# A Walk Along a Helical Binder for MraZ

Good afternoon. Our target is MraZ, a bacterial transcriptional regulator, here from Chitinophagaceae. Our binder is a small helical protein of 87 residues. We change it a little at a time, always starting from the running best, and ask what each mutation does to the interface.

The target sequence: MAGFLGEYEATVDAKGRFLLPAGLKKQMPEGTTTLVINRGMDECLWMYLLDDWKKVEDRLREVNPYDSRENRMVRKALIAGAVYVEFDSAGRLNLSKILSEYAGLEKDIVLAGDIDKIEIRDKTKYNKLFESLTPEKLSGMASAILGSGSSTQG

The starting binder: SAIEARLDRFEEAVRRFLQEPGLTRGNRQILRRMLRKVEELRASGLSDSEKRAMASEMEELLMLISAFELLRRTNPAYRARYGGEAQ

Co-folded model of the target and the binder:
Amino acid sequence: MAGFLGEYEATVDAKGRFLLPAGLKKQMPEGTTTLVINRGMDECLWMYLLDDWKKVEDRLREVNPYDSRENRMVRKALIAGAVYVEFDSAGRLNLSKILSEYAGLEKDIVLAGDIDKIEIRDKTKYNKLFESLTPEKLSGMASAILGSGSSTQG
Amino acid sequence: SAIEARLDRFEEAVRRFLQEPGLTRGNRQILRRMLRKVEELRASGLSDSEKRAMASEMEELLMLISAFELLRRTNPAYRARYGGEAQ
Repeated sequence: MAGFLGEYEATVDAKGRFLLPAGLKKQMPEGTTTLVINRGMDECLWMYLLDDWKKVEDRLREVNPYDSRENRMVRKALIAGAVYVEFDSAGRLNLSKILSEYAGLEKDIVLAGDIDKIEIRDKTKYNKLFESLTPEKLSGMASAILGSGSSTQG
Repeated sequence: SAIEARLDRFEEAVRRFLQEPGLTRGNRQILRRMLRKVEELRASGLSDSEKRAMASEMEELLMLISAFELLRRTNPAYRARYGGEAQ
């Protein structure tokens, strides 16, 4: 299956470096040396393969007449903050202070596969989000989105 | 058209996801409802704007379901809490 899967943990050192979990490294094309890291939508980072970033970048630059101005401005800001990162000799990636502060990363982080990207979050904040992502919440969202106007027994 | 292509891609993603073994019963039901909703949107007289709004909401829900199912299979804490819900 194409795309990144799974959740992994890592530790960021005092210089902002972390070792990419082997499970995620194995899901990358052989010979991958460079990735793109950018701001995510809320207190997270998104990490991409170069080819996947190019596709995302193209989509984010598309003009859609039904998008709000605020949404277009947010998307433009997300593109502007992207950085290329390379593995060092020890297989570590470096997070800039700006990106680490944006995502609120302290020490322990979670890297979660999300198909065309890897999402990076602070472990404490990730655990709080985990507590809110429940079967009940998913069912409630489904009822609001899919069930409005639906009546099976009428 | 652009909205029809978007619905086609969404439907393909949902059908691919339904092939995953071990989805929770609740999430499998939601995915099937998404497929029925796509069929309804295609047959409807709704405007393209209305179809795009619904597609956006369904895409967001699909992303959250995907995240939950991946966490449930691969995250130790999620596996402990929800791993037995695959039936």

The site is a mixed surface. Helices of the target offer greasy residues such as Phe130, Leu138, Met141, Ile145 and Leu146. Nearby strands carry charge, with Glu7, Glu9 and Glu119 on the acidic side and Arg121 on the basic side. Loops around Ala2, Leu5 and Asp116 fill in the edge.

One caution: the structures and the outcomes in this talk are all computed, and nothing here is a measured affinity. The starting binder also lacks a reliable predicted pose, so at first we can discuss side chains but not their contacts.

## p.Ile65Val/p.Tyr78Ile

This trial trims Ile65, on the binder's helix 3, by one carbon, and swaps the aromatic Tyr78, on helix 4, for a branched aliphatic. The p.Ile65Val/p.Tyr78Ile variant looks like a worse binder than the running best, by prediction. The starting binder therefore carries on unchanged. Neither residue has a dependable placement before or after, so the contacts offer no explanation, and the two mutations cannot be told apart.

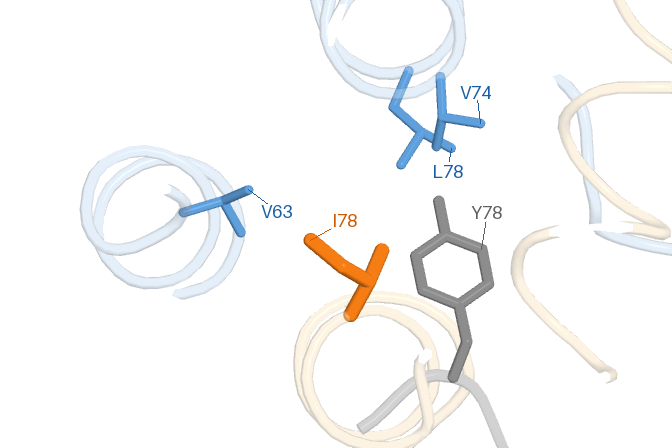
Close-up of p.Tyr78Ile, old side chain gray and new one orange, with the target's Val63, Val74 and Leu78 in blue. Here and below, any dashes link polar atoms that lie close in one sampled model; some don't hold up in repeat predictions, and the text doesn't count them.

## p.Arg52Glu/p.Leu71Gln

Both mutations sit on helix 3 of the binder. One reverses a charge, and the other replaces a greasy side chain with a polar one of similar length. The model says p.Arg52Glu/p.Leu71Gln leaves the interface with the target intact. The running best stays as it was. Again no trustworthy pose exists on either side of the change, so we cannot say whether these residues even meet the target.

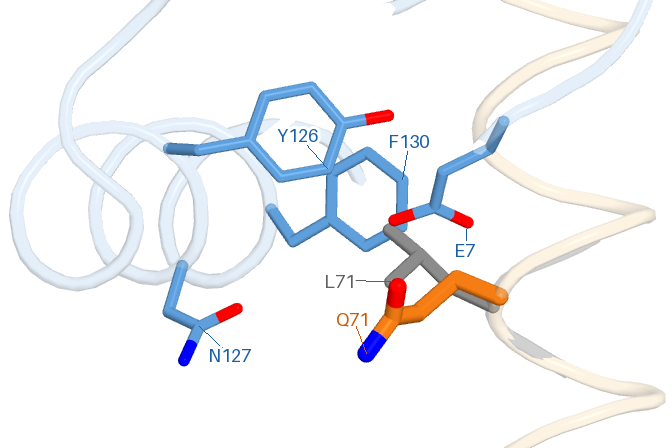
Close-up of p.Leu71Gln with the target's Glu7, Tyr126, Asn127 and Phe130.

## p.Glu20Asp

Glu20 lies in the loop after the binder's helix 1. Aspartate keeps the negative charge on a shorter side chain. Carrying p.Glu20Asp, the binder is predicted to form an interaction with the target that matches that of the running best. The mutation is not carried forward. In the new model Asp20 makes no lasting contact with the target, which may be why so mild a change goes unnoticed.

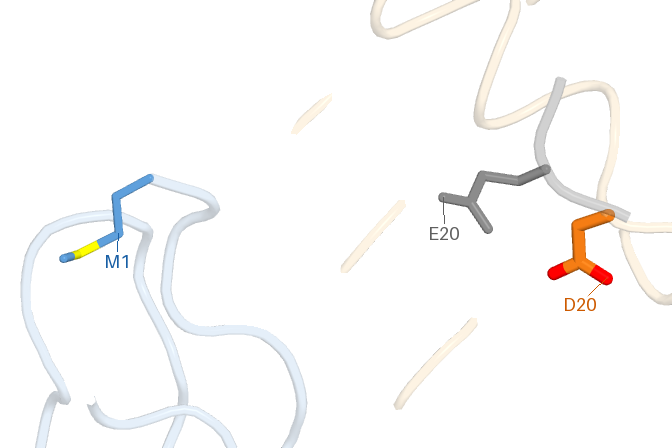
Close-up of p.Glu20Asp with the target's Met1.

## p.Arg33Glu/p.Ala77Ile

Here Arg33, on helix 2, flips from positive to negative, while Ala77, on helix 4, grows into a bulkier aliphatic. If p.Arg33Glu/p.Ala77Ile is engineered into this binder, the model expects the target to find it an unchanged partner. The running best is kept. Neither position can be placed with confidence, so the result may mean two silent changes or two that cancel.

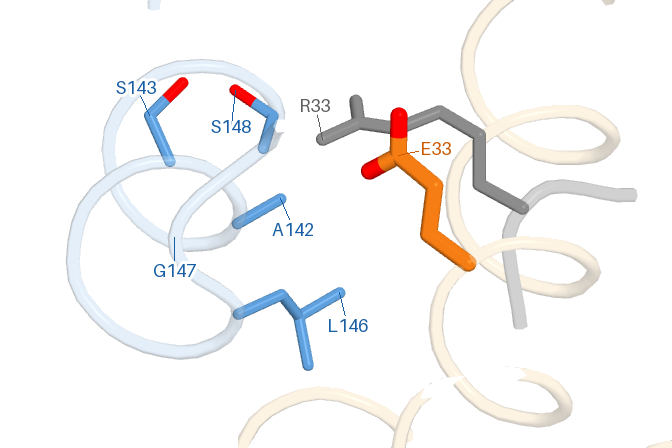
Close-up of p.Arg33Glu with the target's Ala142, Ser143, Leu146, Gly147 and Ser148.

## p.Arg33Phe/p.Met58Leu

Arg33 returns, this time becoming a large aromatic, and Met58 on helix 3 becomes leucine, a hydrophobic swap. With p.Arg33Phe/p.Met58Leu applied, binding to the target is presumably reduced. Neither mutation is kept. The poses are too uncertain to supply a reason, and the pair leaves open which residue matters.

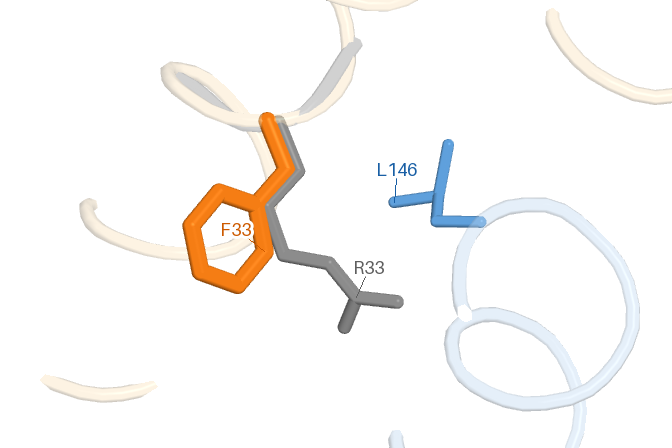
Close-up of p.Arg33Phe with the target's Leu146.

## p.Gln19Glu/p.Leu71Gln

Leu71 becomes glutamine once more, now alongside a new negative charge at position 19 on helix 1. The p.Gln19Glu/p.Leu71Gln variant looks like neither a better nor a worse binder than the running best, according to the model. The running best remains. Contacts are still unresolved at both positions, but glutamine at 71 has now appeared beside two different partners with no predicted change.

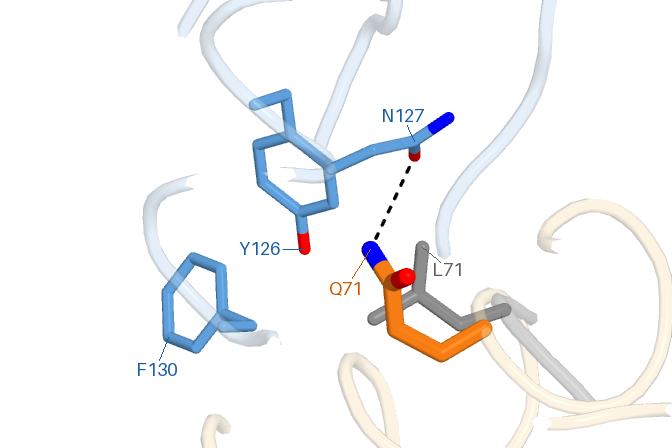
Close-up of p.Leu71Gln with the target's Tyr126, Asn127 and Phe130.

## p.Arg52Ile/p.Glu57Ala

Two charged residues on helix 3 become uncharged: Arg52 turns into isoleucine and Glu57 into alanine. The model says p.Arg52Ile/p.Glu57Ala leaves the interface with the target intact. Neither mutation goes forward. The new model does show something: Ala57 rests against the target's Ile145, while Ile52 finds no lasting partner. Without a reliable earlier pose, we cannot call the Ala57 contact a gain.

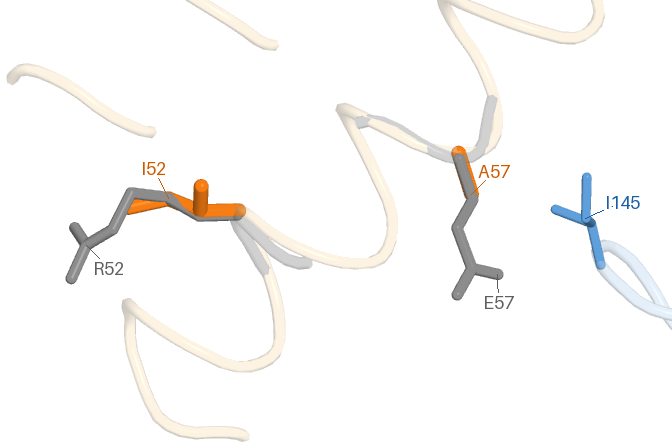
Close-up of p.Arg52Ile/p.Glu57Ala with the target's Ile145.

## p.Met63Arg/p.Arg79Lys

Met63, on helix 3, trades a greasy side chain for a positive one. Arg79, on helix 4, becomes lysine and keeps its charge. Carrying p.Met63Arg/p.Arg79Lys, the binder is predicted to form an interaction with the target that is far stronger than that of the running best. Both mutations carry forward into a new running best.

Arg63 now forms salt bridges with the target's Glu7, Asp114 and Glu119, though it also sits near Arg121, a like charge. Lys79 has no stable contact. A plausible reading is that a positive side chain suits this acidic patch, but the mutations came together, so the credit stays shared.

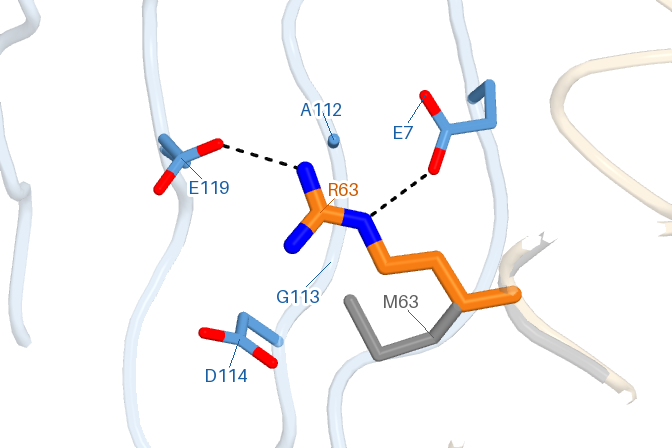
Close-up of p.Met63Arg with the target's Glu7, Ala112, Gly113, Asp114 and Glu119.

## p.Leu64Arg

One step along helix 3 sits Leu64, nestled against the target's Phe130 and Met141. This trial gives it a positive charge too. If p.Leu64Arg is engineered into this binder, the model expects the target to find it a far looser partner. The running best keeps its leucine. Arg64 has no reliable pose, so the old packing can no longer be counted on. This is a single mutation, and the likely reason is simple: a charged side chain is a poor match for a greasy pocket.

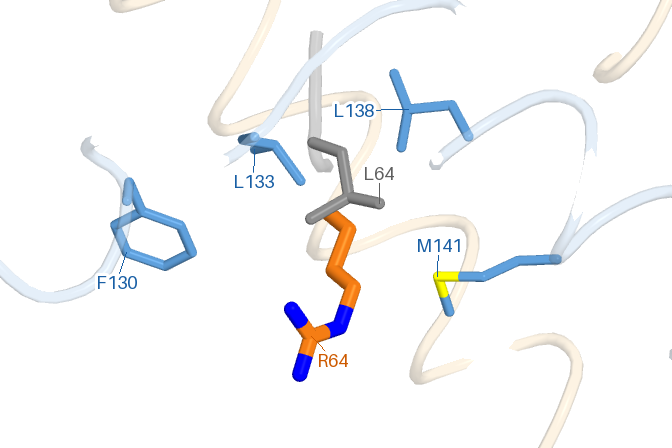
Close-up of p.Leu64Arg with the target's Phe130, Leu133, Leu138 and Met141.

## p.Arg16Glu

Arg16, on helix 1, makes only slight contact with the target's Leu5 and Gln27. The mutation reverses its charge. With p.Arg16Glu applied, binding to the target is presumably reduced. Arg16 stays in the running best.

This one is a puzzle. Glu16 gains a salt bridge with the target's Lys26, and the binder's Leu61 gains packing against Leu146. The listed contacts do not account for the loss, which is a useful reminder that a new salt bridge is no guarantee of a better prediction.

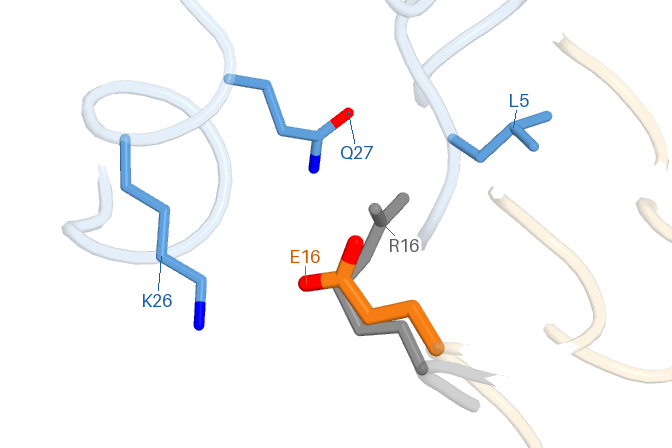
Close-up of p.Arg16Glu with the target's Leu5, Lys26 and Gln27.

## p.Phe68Lys/p.Tyr82Phe

Phe68, on helix 3, lies against the target's Leu133, Thr134, Pro135 and Leu138, and Tyr82, on helix 4, joins it at Pro135. The trial puts lysine at 68 and strips the hydroxyl from 82. The p.Phe68Lys/p.Tyr82Phe variant looks like a far worse binder than the running best, by prediction. Neither mutation is kept.

Both side chains lose their dependable placement. Swapping an aromatic ring for a charge on this greasy surface is a likely contributor, but the trial does not separate it from the change at 82.

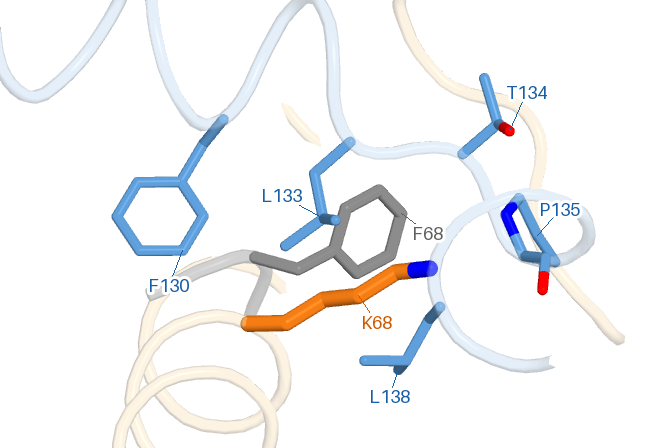
Close-up of p.Phe68Lys with the target's Phe130, Leu133, Thr134, Pro135 and Leu138.

## p.Glu57Lys/p.Tyr78Met

On helix 3, Glu57 touches the target's Ile145, and here it turns from negative to positive. On helix 4, Tyr78 sits against Leu133 and hydrogen-bonds to the backbone of Phe130, Glu131 and Leu133. It becomes methionine. The model says p.Glu57Lys/p.Tyr78Met strengthens the interface with the target, and by a large margin. Both mutations join the running best.

Locally, this is not obvious. Lys57 still rests on Ile145, while Met78 gives up the hydrogen bonds and leans on Glu131. Elsewhere, the binder's Arg9 gains a salt bridge with Asp52 and packing against Asp116, despite a like charge at Lys55. Ala13 loses Leu5, and Leu70 loses Glu9 and Val110. The new salt bridge may help, but the contacts do not settle the matter, nor which mutation deserves credit.

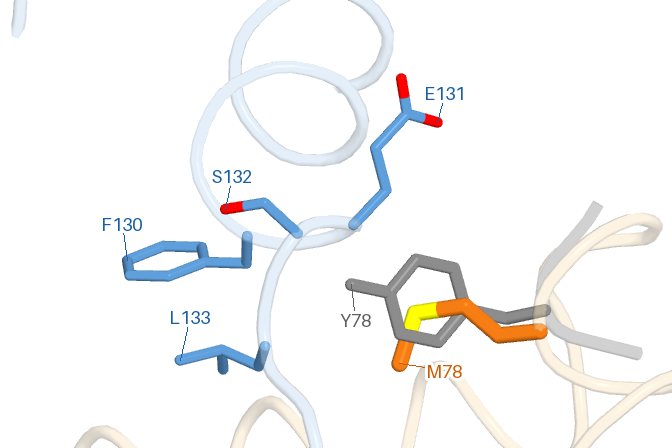
Close-up of p.Tyr78Met with the target's Phe130, Glu131, Ser132 and Leu133.

## p.Leu70Tyr

Leu70, on helix 3, packs against the target's Glu7 and Tyr126. Tyrosine brings an aromatic ring and a hydroxyl. Carrying p.Leu70Tyr, the binder is predicted to form an interaction with the target that is stronger than that of the running best. The mutation is carried forward.

Tyr70 keeps both old neighbors, adds packing against Glu9, and hydrogen-bonds to that same glutamate. A greasy ring with a polar tip plausibly suits a spot where an aromatic residue meets acidic ones. Around it, Ala67 gains a hydrogen bond from its backbone to Glu7, and Arg9 reaches Ala2 and is no longer crowded by Lys55. In exchange, Arg16 loses packing on Leu5, and Ser66 on Glu7.

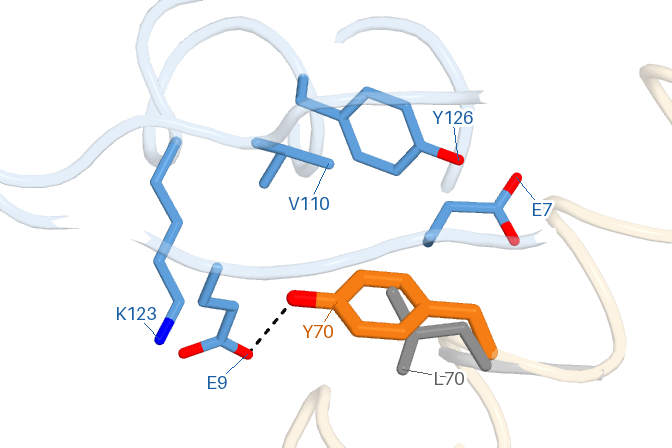
Close-up of p.Leu70Tyr with the target's Glu7, Glu9, Val110, Lys123 and Tyr126.

## p.Asn27Met/p.Arg63Asn

Asn27, on helix 2, just grazes the target's Leu138, and this trial makes it a greasy methionine. Arg63, now in a salt bridge with Glu119, becomes a neutral asparagine. If p.Asn27Met/p.Arg63Asn is engineered into this binder, the model expects the target to find it an unchanged partner. The running best retains Asn27 and Arg63.

Met27 settles against Pro135 and Leu138, while Asn63 keeps only faint contact with Glu7, Gly113 and Asp114. Perhaps the new packing pays for the lost salt bridge, but only separate trials could show that.

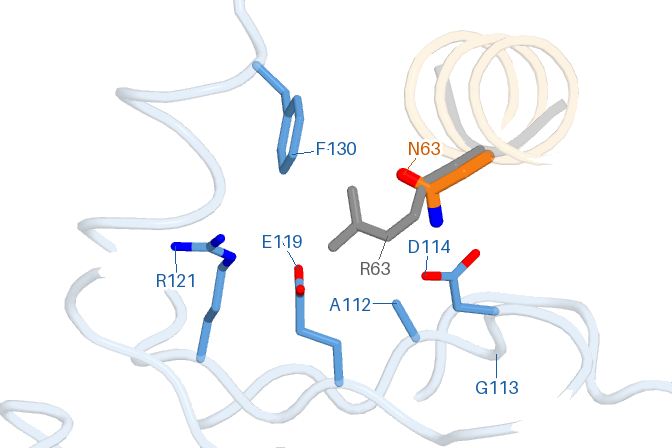
Close-up of p.Arg63Asn with the target's Ala112, Gly113, Asp114, Glu119, Arg121 and Phe130.

## p.Leu71Gln

Now Leu71 is changed alone, and with a pose we can read. The leucine lies against the target's Tyr126, Asn127 and Phe130. With p.Leu71Gln applied, binding to the target is presumably maintained. The running best keeps leucine.

Gln71 still packs against Tyr126 and Phe130, and it hydrogen-bonds to Asn127. The binder's Asn75 also gains a hydrogen bond to Glu131. The likely reason is a fair trade, some greasy contact given up for polar contact.

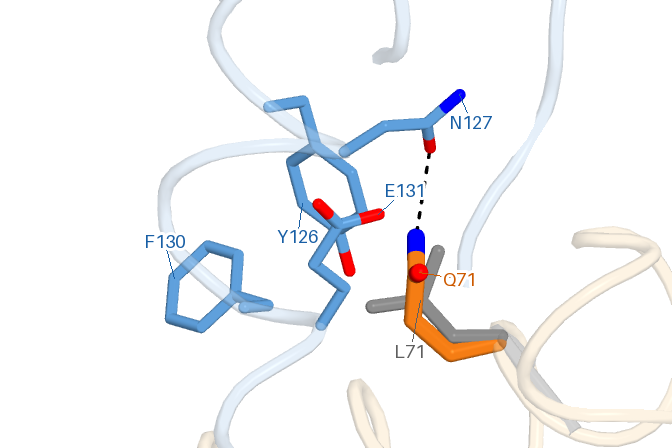
Close-up of p.Leu71Gln with the target's Tyr126, Asn127, Phe130 and Glu131.

## p.Lys37Leu/p.Lys57Leu

Two lysines lose their charge here. Lys37, on helix 2, rests against the target's Leu146, and Lys57, on helix 3, against Ile145. The p.Lys37Leu/p.Lys57Leu variant looks like neither a better nor a worse binder than the running best, in the model's view. Both lysines stay. Each leucine touches the same target residue as the lysine it replaces, which fits the unchanged prediction: lysine's long carbon chain can pack there much as leucine does.

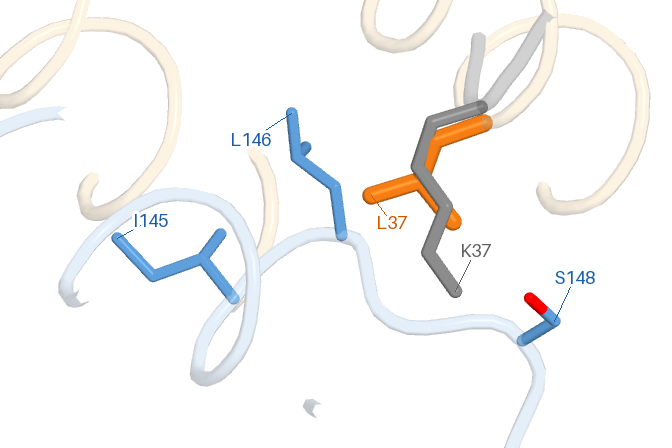
Close-up of p.Lys37Leu with the target's Ile145, Leu146 and Ser148.

## The design that comes through

The overall best is the running best set by p.Leu70Tyr. Relative to the start it carries p.Glu57Lys/p.Met63Arg/p.Leu70Tyr/p.Tyr78Met/p.Arg79Lys. It is predicted to bind far better than the starting binder, and its modelled interface is a confident one.

The final sequence: SAIEARLDRFEEAVRRFLQEPGLTRGNRQILRRMLRKVEELRASGLSDSEKRAMASKMEELLRLISAFEYLRRTNPAMKARYGGEAQ

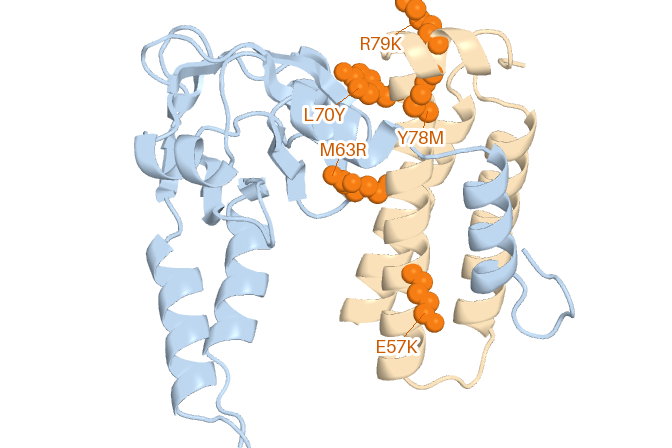
The whole final complex, with the target pale blue, the binder pale orange, and the side chains that differ from the start as orange spheres.

## What this target wants from a binder

The predictions favor a greasy core along helix 3. Leu64 sits against Phe130, Leu133 and Met141, and the single mutation there argues strongly against a positive charge. Phe68 covers Leu133 through Leu138, with Tyr82 beside it at Pro135. Keeping both aromatics is the safer choice, though they were only tested together.

Helices 2 and 3 of the binder also cover the target's Ile145 and Leu146, through Met34, Lys37, Lys57, Met58 and Leu61. Side chains with some hydrophobic length fit here, and at 37 and 57 leucine and lysine look interchangeable when swapped together.

At the strand edge, position 70 favors tyrosine, which combines packing with a hydrogen bond to Glu9. Position 71 is forgiving, since leucine and glutamine are predicted to do equally well. Position 63 faces Asp114 and Glu119, so arginine makes sense, but asparagine held level when Met27 came with it, so the charge may not be essential.

On helix 1, Arg9 pairs with Asp52 and Arg16 hydrogen-bonds to the backbone of Gly3. The predictions advise against glutamate at 16, even though it finds a salt bridge of its own. Position 78 remains open: methionine appears in a much improved pair and isoleucine in a worse one, and neither was tried alone.

The thread through all this is to match the neighborhood: greasy against the helices, polar or positive near the acids, and no charge buried in the core.